The target is a conserved domain protein from Clostridiaceae, and the binder is a nanobody. Residues are numbered sequentially along each chain.

Target sequence: MLVTELVKKIDFNDSCVNKLVYANGTVILSIDLCMWKQREYQDGASELKEVTLRFLNSANYNWDSEKREEDIDYDTIIDITCKEGTVKIVLEDEDVSVLTFECNEVQVD

Starting binder sequence: EVQLVESGGGLVQAGESLRLSCAASGSVSSKYVWGWYRQPPGKQREGVAAIMPRGTTYYAESVKGRFAISKANAKNTVYLQMNSLRPEDTAVYYCKVRQRSQEYWGQGTQVTVSS

Predicted starting complex, target first:
Amino acid sequence: MLVTELVKKIDFNDSCVNKLVYANGTVILSIDLCMWKQREYQDGASELKEVTLRFLNSANYNWDSEKREEDIDYDTIIDITCKEGTVKIVLEDEDVSVLTFECNEVQVD
Amino acid sequence: EVQLVESGGGLVQAGESLRLSCAASGSVSSKYVWGWYRQPPGKQREGVAAIMPRGTTYYAESVKGRFAISKANAKNTVYLQMNSLRPEDTAVYYCKVRQRSQEYWGQGTQVTVSS
């Protein structure tokens, strides 16, 4: 699906990051999605849903943080936005981490 | 390894209040998502309340305004204050903690609300 469709459909605020990997031109983001934030949430059968986002054919990967990606420890997603083909992911732990990359296509597992 | 022990369940009359506690053993940080779930008789288990690592709280619509989740990090304990109880709140209440793919459940505590 298009990244622009994803960010319109899903509210990522308060979701938590399980894992972030950049390999072979793909940004892989595994999260516990906060179902309470979703428009479609009706019954609380599960409040957190494990979701893997695969941002295909990504370029110009930039991780702006005082810590490394491997030091992510269930960081909270503040927002995921897409503007003019640039994806921006803002994470919060004690400090803010900002990930940017160019990408138009994402797979959601 | 985390073990969770719920307490504070019991039999109460409609309109009364009850406070559940869930104490964690082992290493549980502020990074965990804490949740309360319930399983009413003959129904599937459903989420009741959650508190996120940033401290944001969420509630099932059926309990909003009546229930309050809170945590005491220094005690590795989460609470569920249940006010204005109704017979439909009758269930086994479970505590859960989750971080990444690791999820731990308590054994449950019975709450029974009579008319």

The structures here are computed models, and whether a swap helps, hurts or leaves binding unchanged is also a computed judgment, not a laboratory measurement.

## Step 1: P53D + Y59E

Both swaps fall in the binder's CDR2. Pro53 rests against the target's Cys16, while Tyr59 sits at the edge of the interface with only slight contact to the target's Trp36. The swaps replace a compact nonpolar residue and an aromatic one with two acids.

The pair ranks worse than the parent sequence, which stays in place. Neither Asp53 nor Glu59 settles into a position the model is sure of. A likely reason is charge: neighboring Arg54 pairs with the target's Asp14 and Glu92, so this is already an acidic area, poorly suited to more negative charge. The two swaps were made together, so their shares can't be separated.

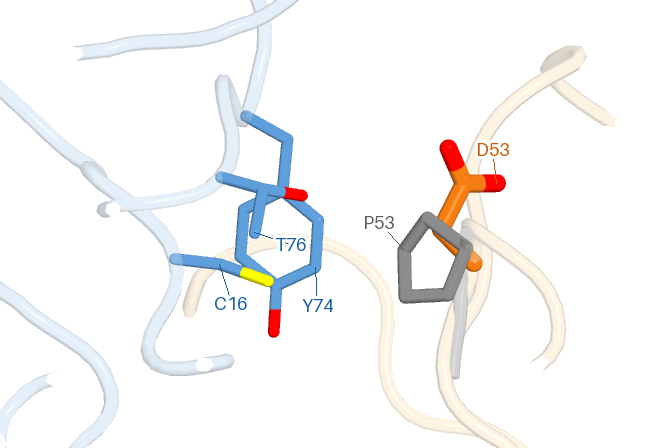
P53D in close-up, with the old side chain in gray, the new one in orange, and the target's Cys16, Tyr74 and Thr76 in blue. Throughout, dashed lines are the polar contacts of just the one model drawn; the description keeps to bonds found in a majority of the models.

## Step 2: R98Y + Q99Y

These neighbors lie in CDR3. Arg98 forms a salt bridge with the target's Asp32 and packs against Leu48. Gln99 hydrogen-bonds to Asp73 and packs against Tyr74. Both become tyrosine.

The double swap is computed to be favorable, and it becomes the parent sequence. Tyr98 keeps the Leu48 contact but gives up the salt bridge. Tyr99 keeps both of the contacts Gln99 had. Nearby, the binder's Ser101 gains hydrogen bonds to Asn18 and Asp32, while Arg100 no longer packs on Asn18. One plausible benefit is an aromatic ring at 99 facing the target's Tyr74, though this pair alone can't show which tyrosine matters.

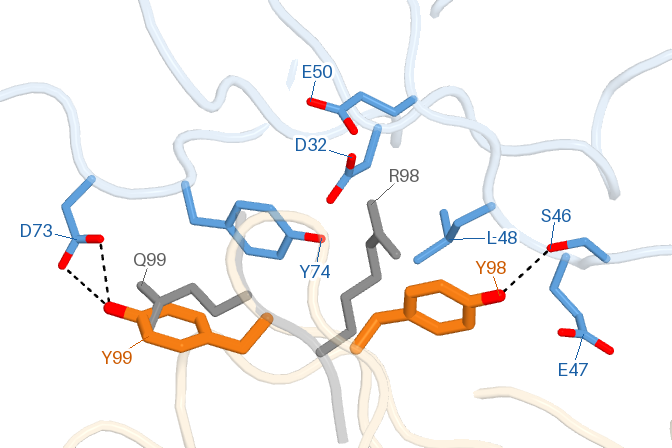
R98Y and Q99Y in close-up, with the target's Asp32, Ser46, Glu47, Leu48, Glu50, Asp73 and Tyr74.

## Step 3: K31I

Lys31, in CDR1, packs on the target's Asp73, hydrogen-bonds to that residue's backbone and forms a salt bridge with Asp93. Isoleucine is nonpolar and has no charge to offer.

The score gives a predicted loss, so the parent sequence is unchanged. Ile31 still packs on Asp73, but the hydrogen bond and the salt bridge are gone. Ser101 picks up a hydrogen bond to Glu50, which evidently doesn't compensate. The likely reason is simple: a greasy side chain can't answer the acids that lysine was pairing with.

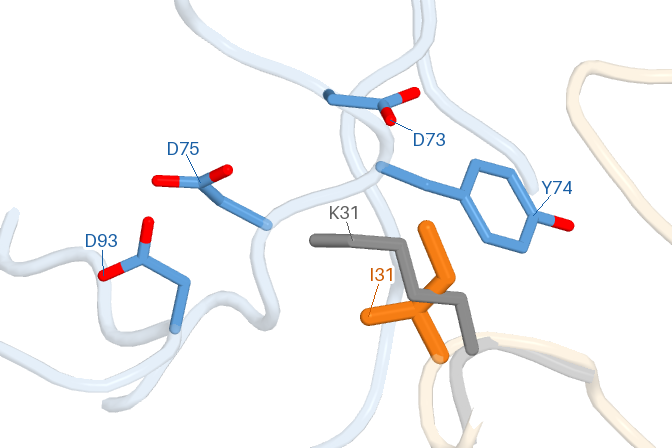
K31I in close-up, with the target's Asp73, Tyr74, Asp75 and Asp93.

## Step 4: T56S

Thr56, in CDR2, hydrogen-bonds to the target's Asp14. Serine keeps the hydroxyl group and drops one methyl, making this a small trim.

The swap ranks better than the parent sequence and is carried forward. Ser56 holds the same hydrogen bond to Asp14, so the direct contact doesn't account for the gain. The changes are around it: Ala50 now packs on the target's Glu47, Met52 on Trp36, and Tyr58 on Tyr41, while Tyr58 leaves Cys34. Perhaps the smaller side chain lets its neighbors settle more closely, but that is only an inference.

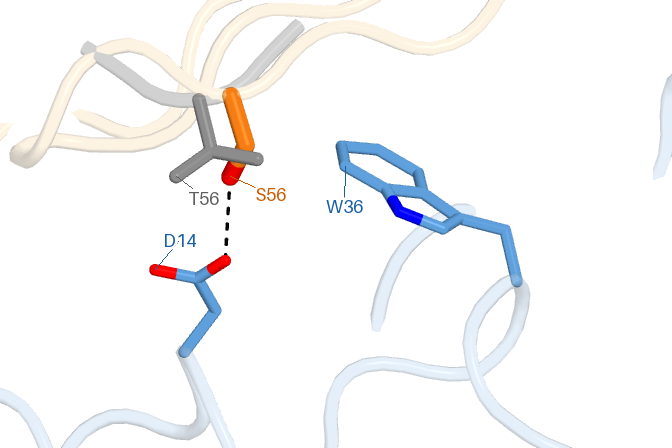
T56S in close-up, with the target's Asp14 and Trp36.

## Step 5: G35M

Gly35, in CDR1, has no side chain and only grazes the target's Glu47. Methionine puts a long, flexible, nonpolar side chain there.

This one is computed to be unfavorable, and the parent sequence stays. Met35 does gain packing against the target's Leu48. Tyr58 also shifts, picking up a hydrogen bond to Asp14 and packing on Cys34 and Lys37. In exchange, the binder's Gly47 loses its backbone pairing with the target's Gly44, Ala50 leaves Glu47, and Met52 leaves Trp36. The added bulk probably disturbs neighbors that were already well placed.

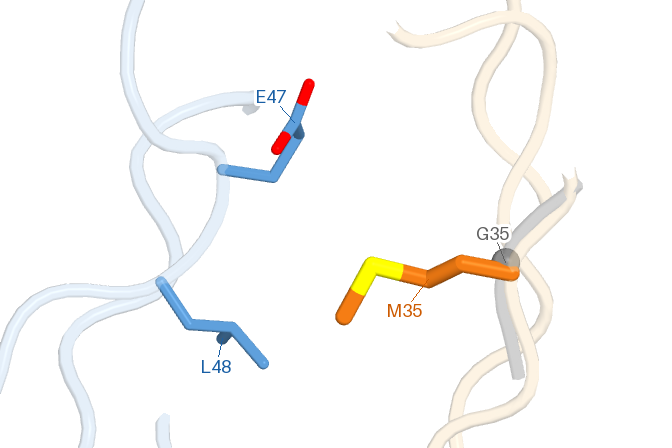
G35M in close-up, with the target's Glu47 and Leu48.

## Step 6: S101T

Ser101, in CDR3, is busy. Its side chain and its backbone both hydrogen-bond to the target's Asn18 and Asp32, and it packs on Glu50. Threonine has the same hydroxyl plus one methyl.

The predicted loss is large, and the swap is not kept. Thr101 has only a faint contact with Glu50, and all the hydrogen bonds at this position disappear. Farther away, the Gly47 pairing with the target's Gly44 is lost, as are the packing of Ala50 on Glu47 and of Tyr58 on Tyr41. Since threonine can also hydrogen-bond, polarity doesn't explain the drop; the contacts show what goes missing but not why.

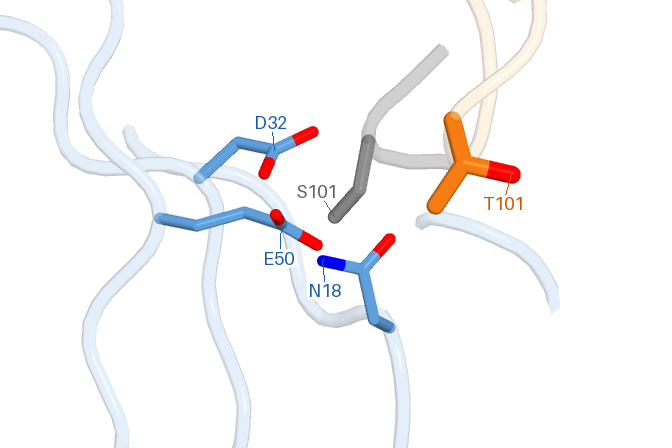
S101T in close-up, with the target's Asn18, Asp32 and Glu50.

## Step 7: Y98R + S101F

Two CDR3 positions change at once. Tyr98 hydrogen-bonds to the target's Ser46 and packs on Glu47 and Leu48. Ser101 has the hydrogen bonds to Asn18 and Asp32 and the Glu50 contact just described. The first swap brings arginine back to 98, and the second puts a large aromatic residue at 101.

The combination is superior by the score and becomes the parent sequence. Arg98 forms salt bridges with Asp32 and Glu50 while packing on Asp32 and Leu48. Phe101 keeps a backbone hydrogen bond to Asn18 and packs on Asn18, Lys19 and Glu50, though the links to Asp32 are lost. Positive charge between two acids is a likely contributor, but the pair doesn't reveal how much each swap adds.

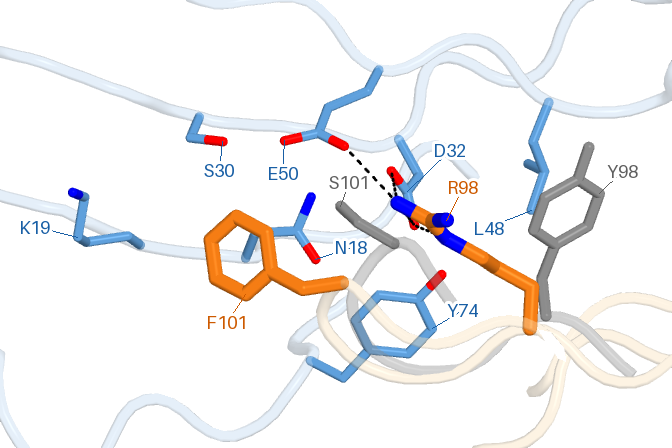
S101F and Y98R in close-up, with the target's Asn18, Lys19, Ser30, Asp32, Leu48, Glu50 and Tyr74.

## Step 8: R54L

Arg54, in CDR2, packs on the target's Thr76 and Ile78 and forms a salt bridge with Glu92. Leucine can pack but carries no charge.

By the score, this is far inferior to the parent sequence, which remains. Leu54 packs on Thr76 and Glu92, and the salt bridge is gone. Tyr58 moves as well, losing its contacts with Tyr41 while gaining some with Asp14, Cys34 and Lys37. The probable cause is that Glu92 is left without a positive partner.

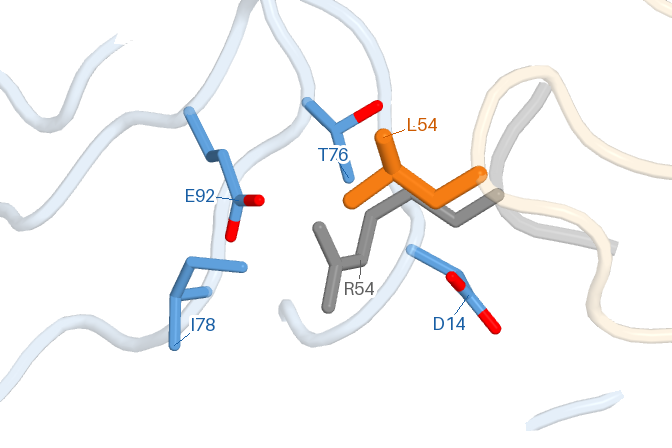
R54L in close-up, with the target's Asp14, Thr76, Ile78 and Glu92.

## Step 9: R100K

Arg100, in CDR3, packs on the target's Asp73 and Tyr74 and forms a salt bridge with Asp73. Lysine swaps one positive side chain for another.

The two versions rank about level, so the parent sequence is kept. Lys100 reproduces every one of those contacts. The inference is that position 100 mainly needs a positive charge near Asp73, and either residue supplies it.

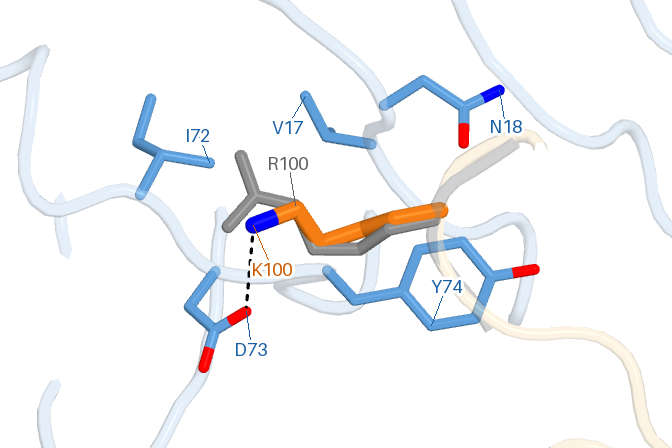
R100K in close-up, with the target's Val17, Asn18, Ile72, Asp73 and Tyr74.

## Step 10: R98Y + F101G

Arg98 holds its salt bridges to the target's Asp32 and Glu50. Phe101 packs on Asn18, Lys19 and Glu50 and makes its backbone hydrogen bond to Asn18. The swaps remove the charge at 98 and the whole side chain at 101.

A large predicted loss follows, and the parent sequence stands. Tyr98 still packs on Asp32 and Leu48 but has no salt bridge, and Gly101 keeps no steady contact with the target. Arg100 gains a hydrogen bond to the backbone of Asn18, a small offset. Lost charge and lost aromatic surface could both contribute, and this pair can't divide the blame.

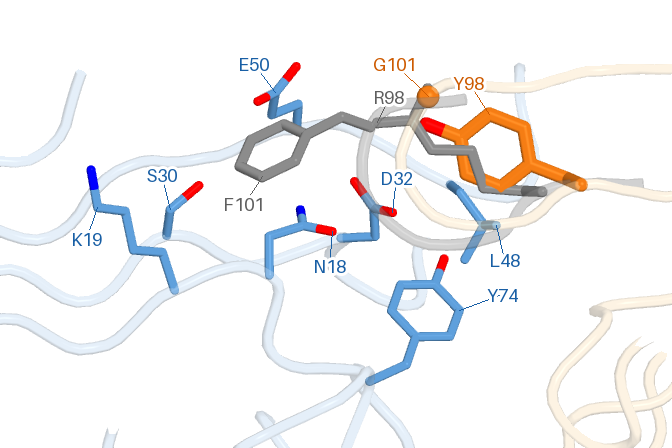
R98Y and F101G in close-up, with the target's Asn18, Lys19, Ser30, Asp32, Leu48, Glu50 and Tyr74.

## Step 11: S56R + Y58Q

Both positions are in CDR2. Ser56 hydrogen-bonds to the target's Asp14. Tyr58 packs on Trp36 and Tyr41, and hydrogen-bonds to Tyr41, Asp43 and the backbone of Gly44.

The pair ranks far worse and goes no further. The model can't place Arg56 or Gln58 with confidence, so there are no new contacts to interpret. Glutamine has no aromatic ring to set against Trp36 and Tyr41, which may be part of the problem, but the effect of Arg56 remains unseparated.

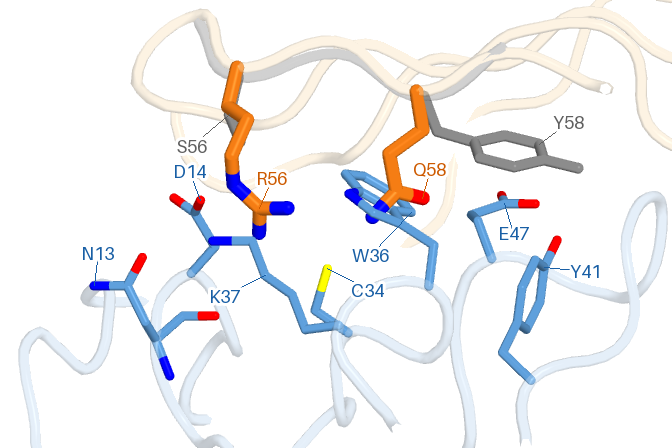
Y58Q and S56R laid onto the earlier design's pose, with the target's Asn13, Asp14, Cys34, Trp36, Lys37, Tyr41 and Glu47.

## Step 12: R98Y

Here the position 98 swap is made alone, with Phe101 left in place. Arg98 again starts with its salt bridges to the target's Asp32 and Glu50 and its packing on Asp32 and Leu48.

It is computed to be strongly unfavorable, and arginine stays. Tyr98 turns to other partners, hydrogen-bonding to Ser46 and packing on Glu47 and Leu48. Phe101 adds a contact with Ser30, and Tyr58 loses its hydrogen bond to Tyr41. With only one swap, the reading is cleaner: the two acids probably need a positive charge that tyrosine lacks.

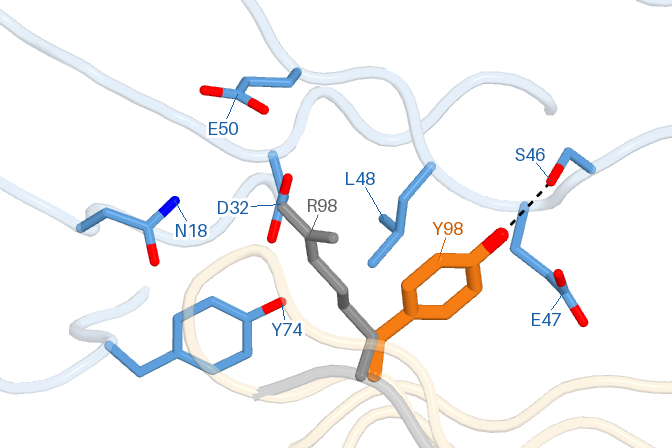
R98Y in close-up, with the target's Asn18, Asp32, Ser46, Glu47, Leu48, Glu50 and Tyr74.

## Step 13: T57I + R98K

Thr57, in CDR2, has only marginal contact with the target's Trp36. Arg98 is the same salt-bridging residue as before, now exchanged for another positive one.

The pair is inferior by the score, though not by the wide margin seen with tyrosine at 98, and the parent sequence holds. Ile57 is as marginal as Thr57 was. Lys98 keeps both salt bridges and the Leu48 packing but loses its packing on Asp32. Phe101 also drops its backbone hydrogen bond to Asn18. Lysine may simply cover less surface than arginine, but the isoleucine could share the blame.

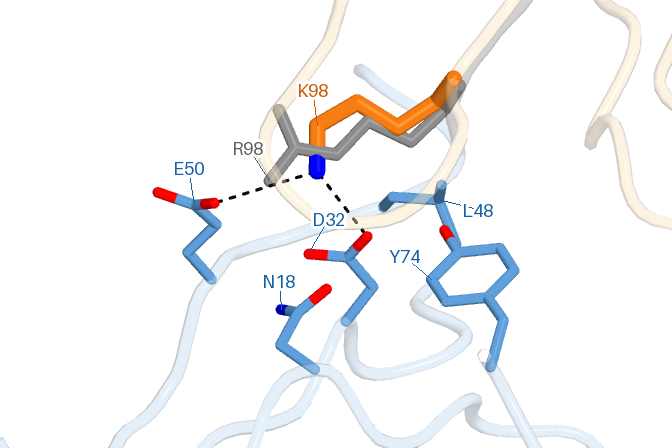
R98K in close-up, with the target's Asn18, Asp32, Leu48, Glu50 and Tyr74.

## Step 14: R98D + Y99I

Arg98 faces the target's Asp32 and Glu50. Tyr99 hydrogen-bonds to Asp73 and packs on Asp73 and Tyr74. The swaps reverse the charge at 98 and remove both the ring and the hydroxyl at 99.

The result is a large predicted loss, and neither swap is kept. Asp98 retains only packing on Leu48, and Ile99 only packing on Tyr74. Phe101 loses its backbone hydrogen bond to Asn18. An acid set among acids is a likely source of trouble, with the missing Asp73 hydrogen bond a possible second one.

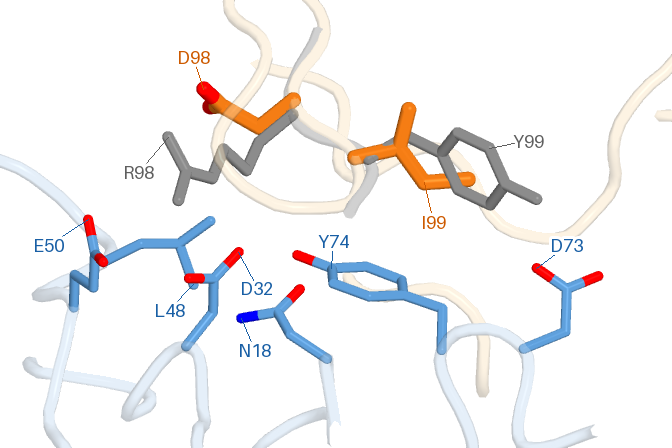
R98D and Y99I in close-up, with the target's Asn18, Asp32, Leu48, Glu50, Asp73 and Tyr74.

## Step 15: R54E + R98L

Two arginines change together. Arg54 pairs with the target's Glu92 and packs on Thr76 and Ile78, while Arg98 pairs with Asp32 and Glu50.

The double swap ranks far below the parent sequence, which is retained. Glu54 ends up close to the target's Asp14, like charge near like charge. Leu98 still packs on Asp32 and Leu48 but forms no salt bridge. The backbone pairing between the binder's Gly47 and the target's Gly44 also goes. Loss of positive charge at both sites fits the outcome, without showing which site costs more.

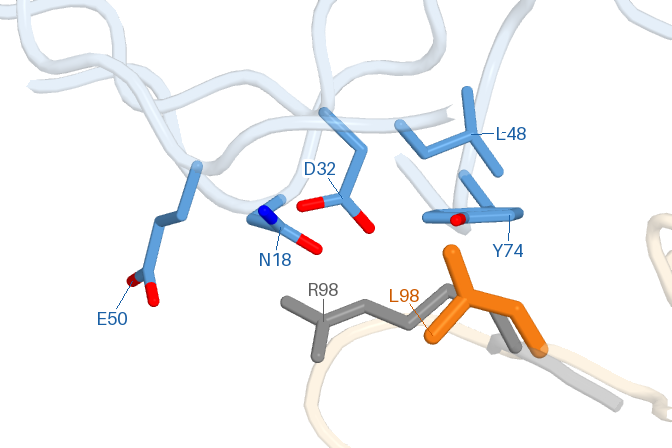
R98L in close-up, with the target's Asn18, Asp32, Leu48, Glu50 and Tyr74.

## Step 16: V33Y

Val33, in CDR1, packs on the target's Leu48. Tyrosine is much larger and brings a hydroxyl.

The swap is computed to be highly unfavorable, so valine remains. Tyr33 packs on Leu48 and also on Glu47, so its own contacts look no poorer. The losses are elsewhere: Gly47 no longer pairs with the target's Gly44, Ala50 leaves Glu47, and Arg54 leaves Ile78. A bulky ring in a space that suits valine probably pushes the surrounding residues out of place.

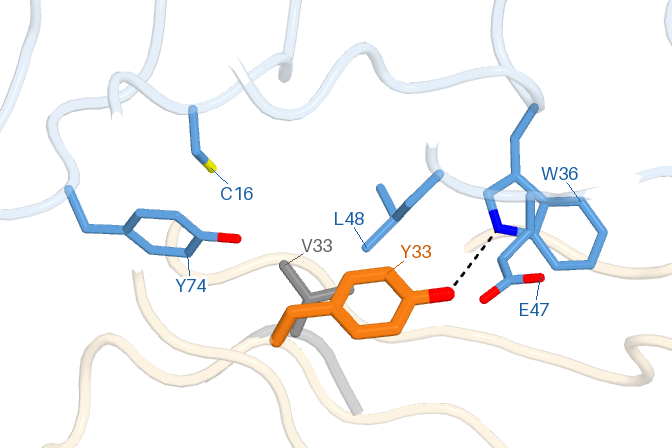
V33Y in close-up, with the target's Cys16, Trp36, Glu47, Leu48 and Tyr74.

## The final design

The overall best is the parent sequence from step 7. It differs from the start by T56S, Q99Y and S101F, with arginine back at 98, and it ranks far better than the starting design.

Final binder sequence: EVQLVESGGGLVQAGESLRLSCAASGSVSSKYVWGWYRQPPGKQREGVAAIMPRGSTYYAESVKGRFAISKANAKNTVYLQMNSLRPEDTAVYYCKVRYRFQEYWGQGTQVTVSS

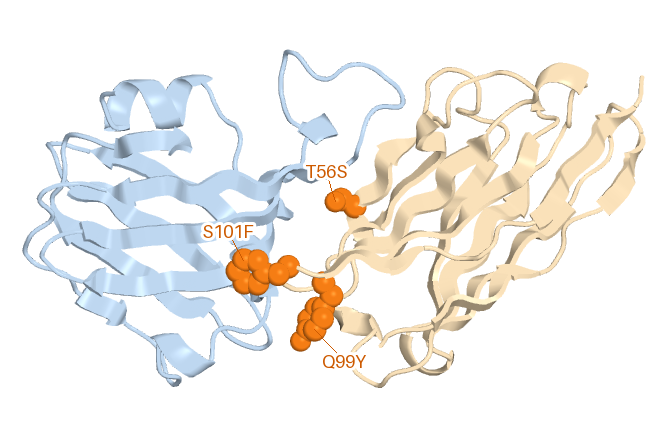
The whole final complex, with the target in pale blue, the binder in pale orange, and the side chains that differ from the start as orange spheres.

## What this target wants from a binder

This target presents many acids, and the predictions favor meeting them with positive side chains. Position 98 is the clearest case: with Phe101 present, arginine outranks tyrosine swapped in alone, and every other replacement tried there also ranks worse, though in company with a second swap. Position 54 favors arginine to pair with Glu92, and 31 favors lysine near Asp73 and Asp93. At 100, arginine and lysine serve equally well.

Aromatic residues appear to suit three places. Tyr58 lies against Trp36 and Tyr41, Tyr99 against Tyr74, and Phe101 against Asn18, Lys19 and Glu50. Support for each is partial, because these positions were tested alongside others. Threonine at 101, tested alone when serine was the parent, ranks far worse.

Small residues are favored at 35, 33 and 56: glycine, valine and serine. At 35 and 33, larger side chains gain contacts of their own yet cost others nearby. At 56, serine beats threonine while keeping the hydrogen bond to Asp14.

The predictions advise against adding acids on the binder's side, removing positive charge at 31, 54 or 98, and judging a bulky swap only by the contacts it makes itself.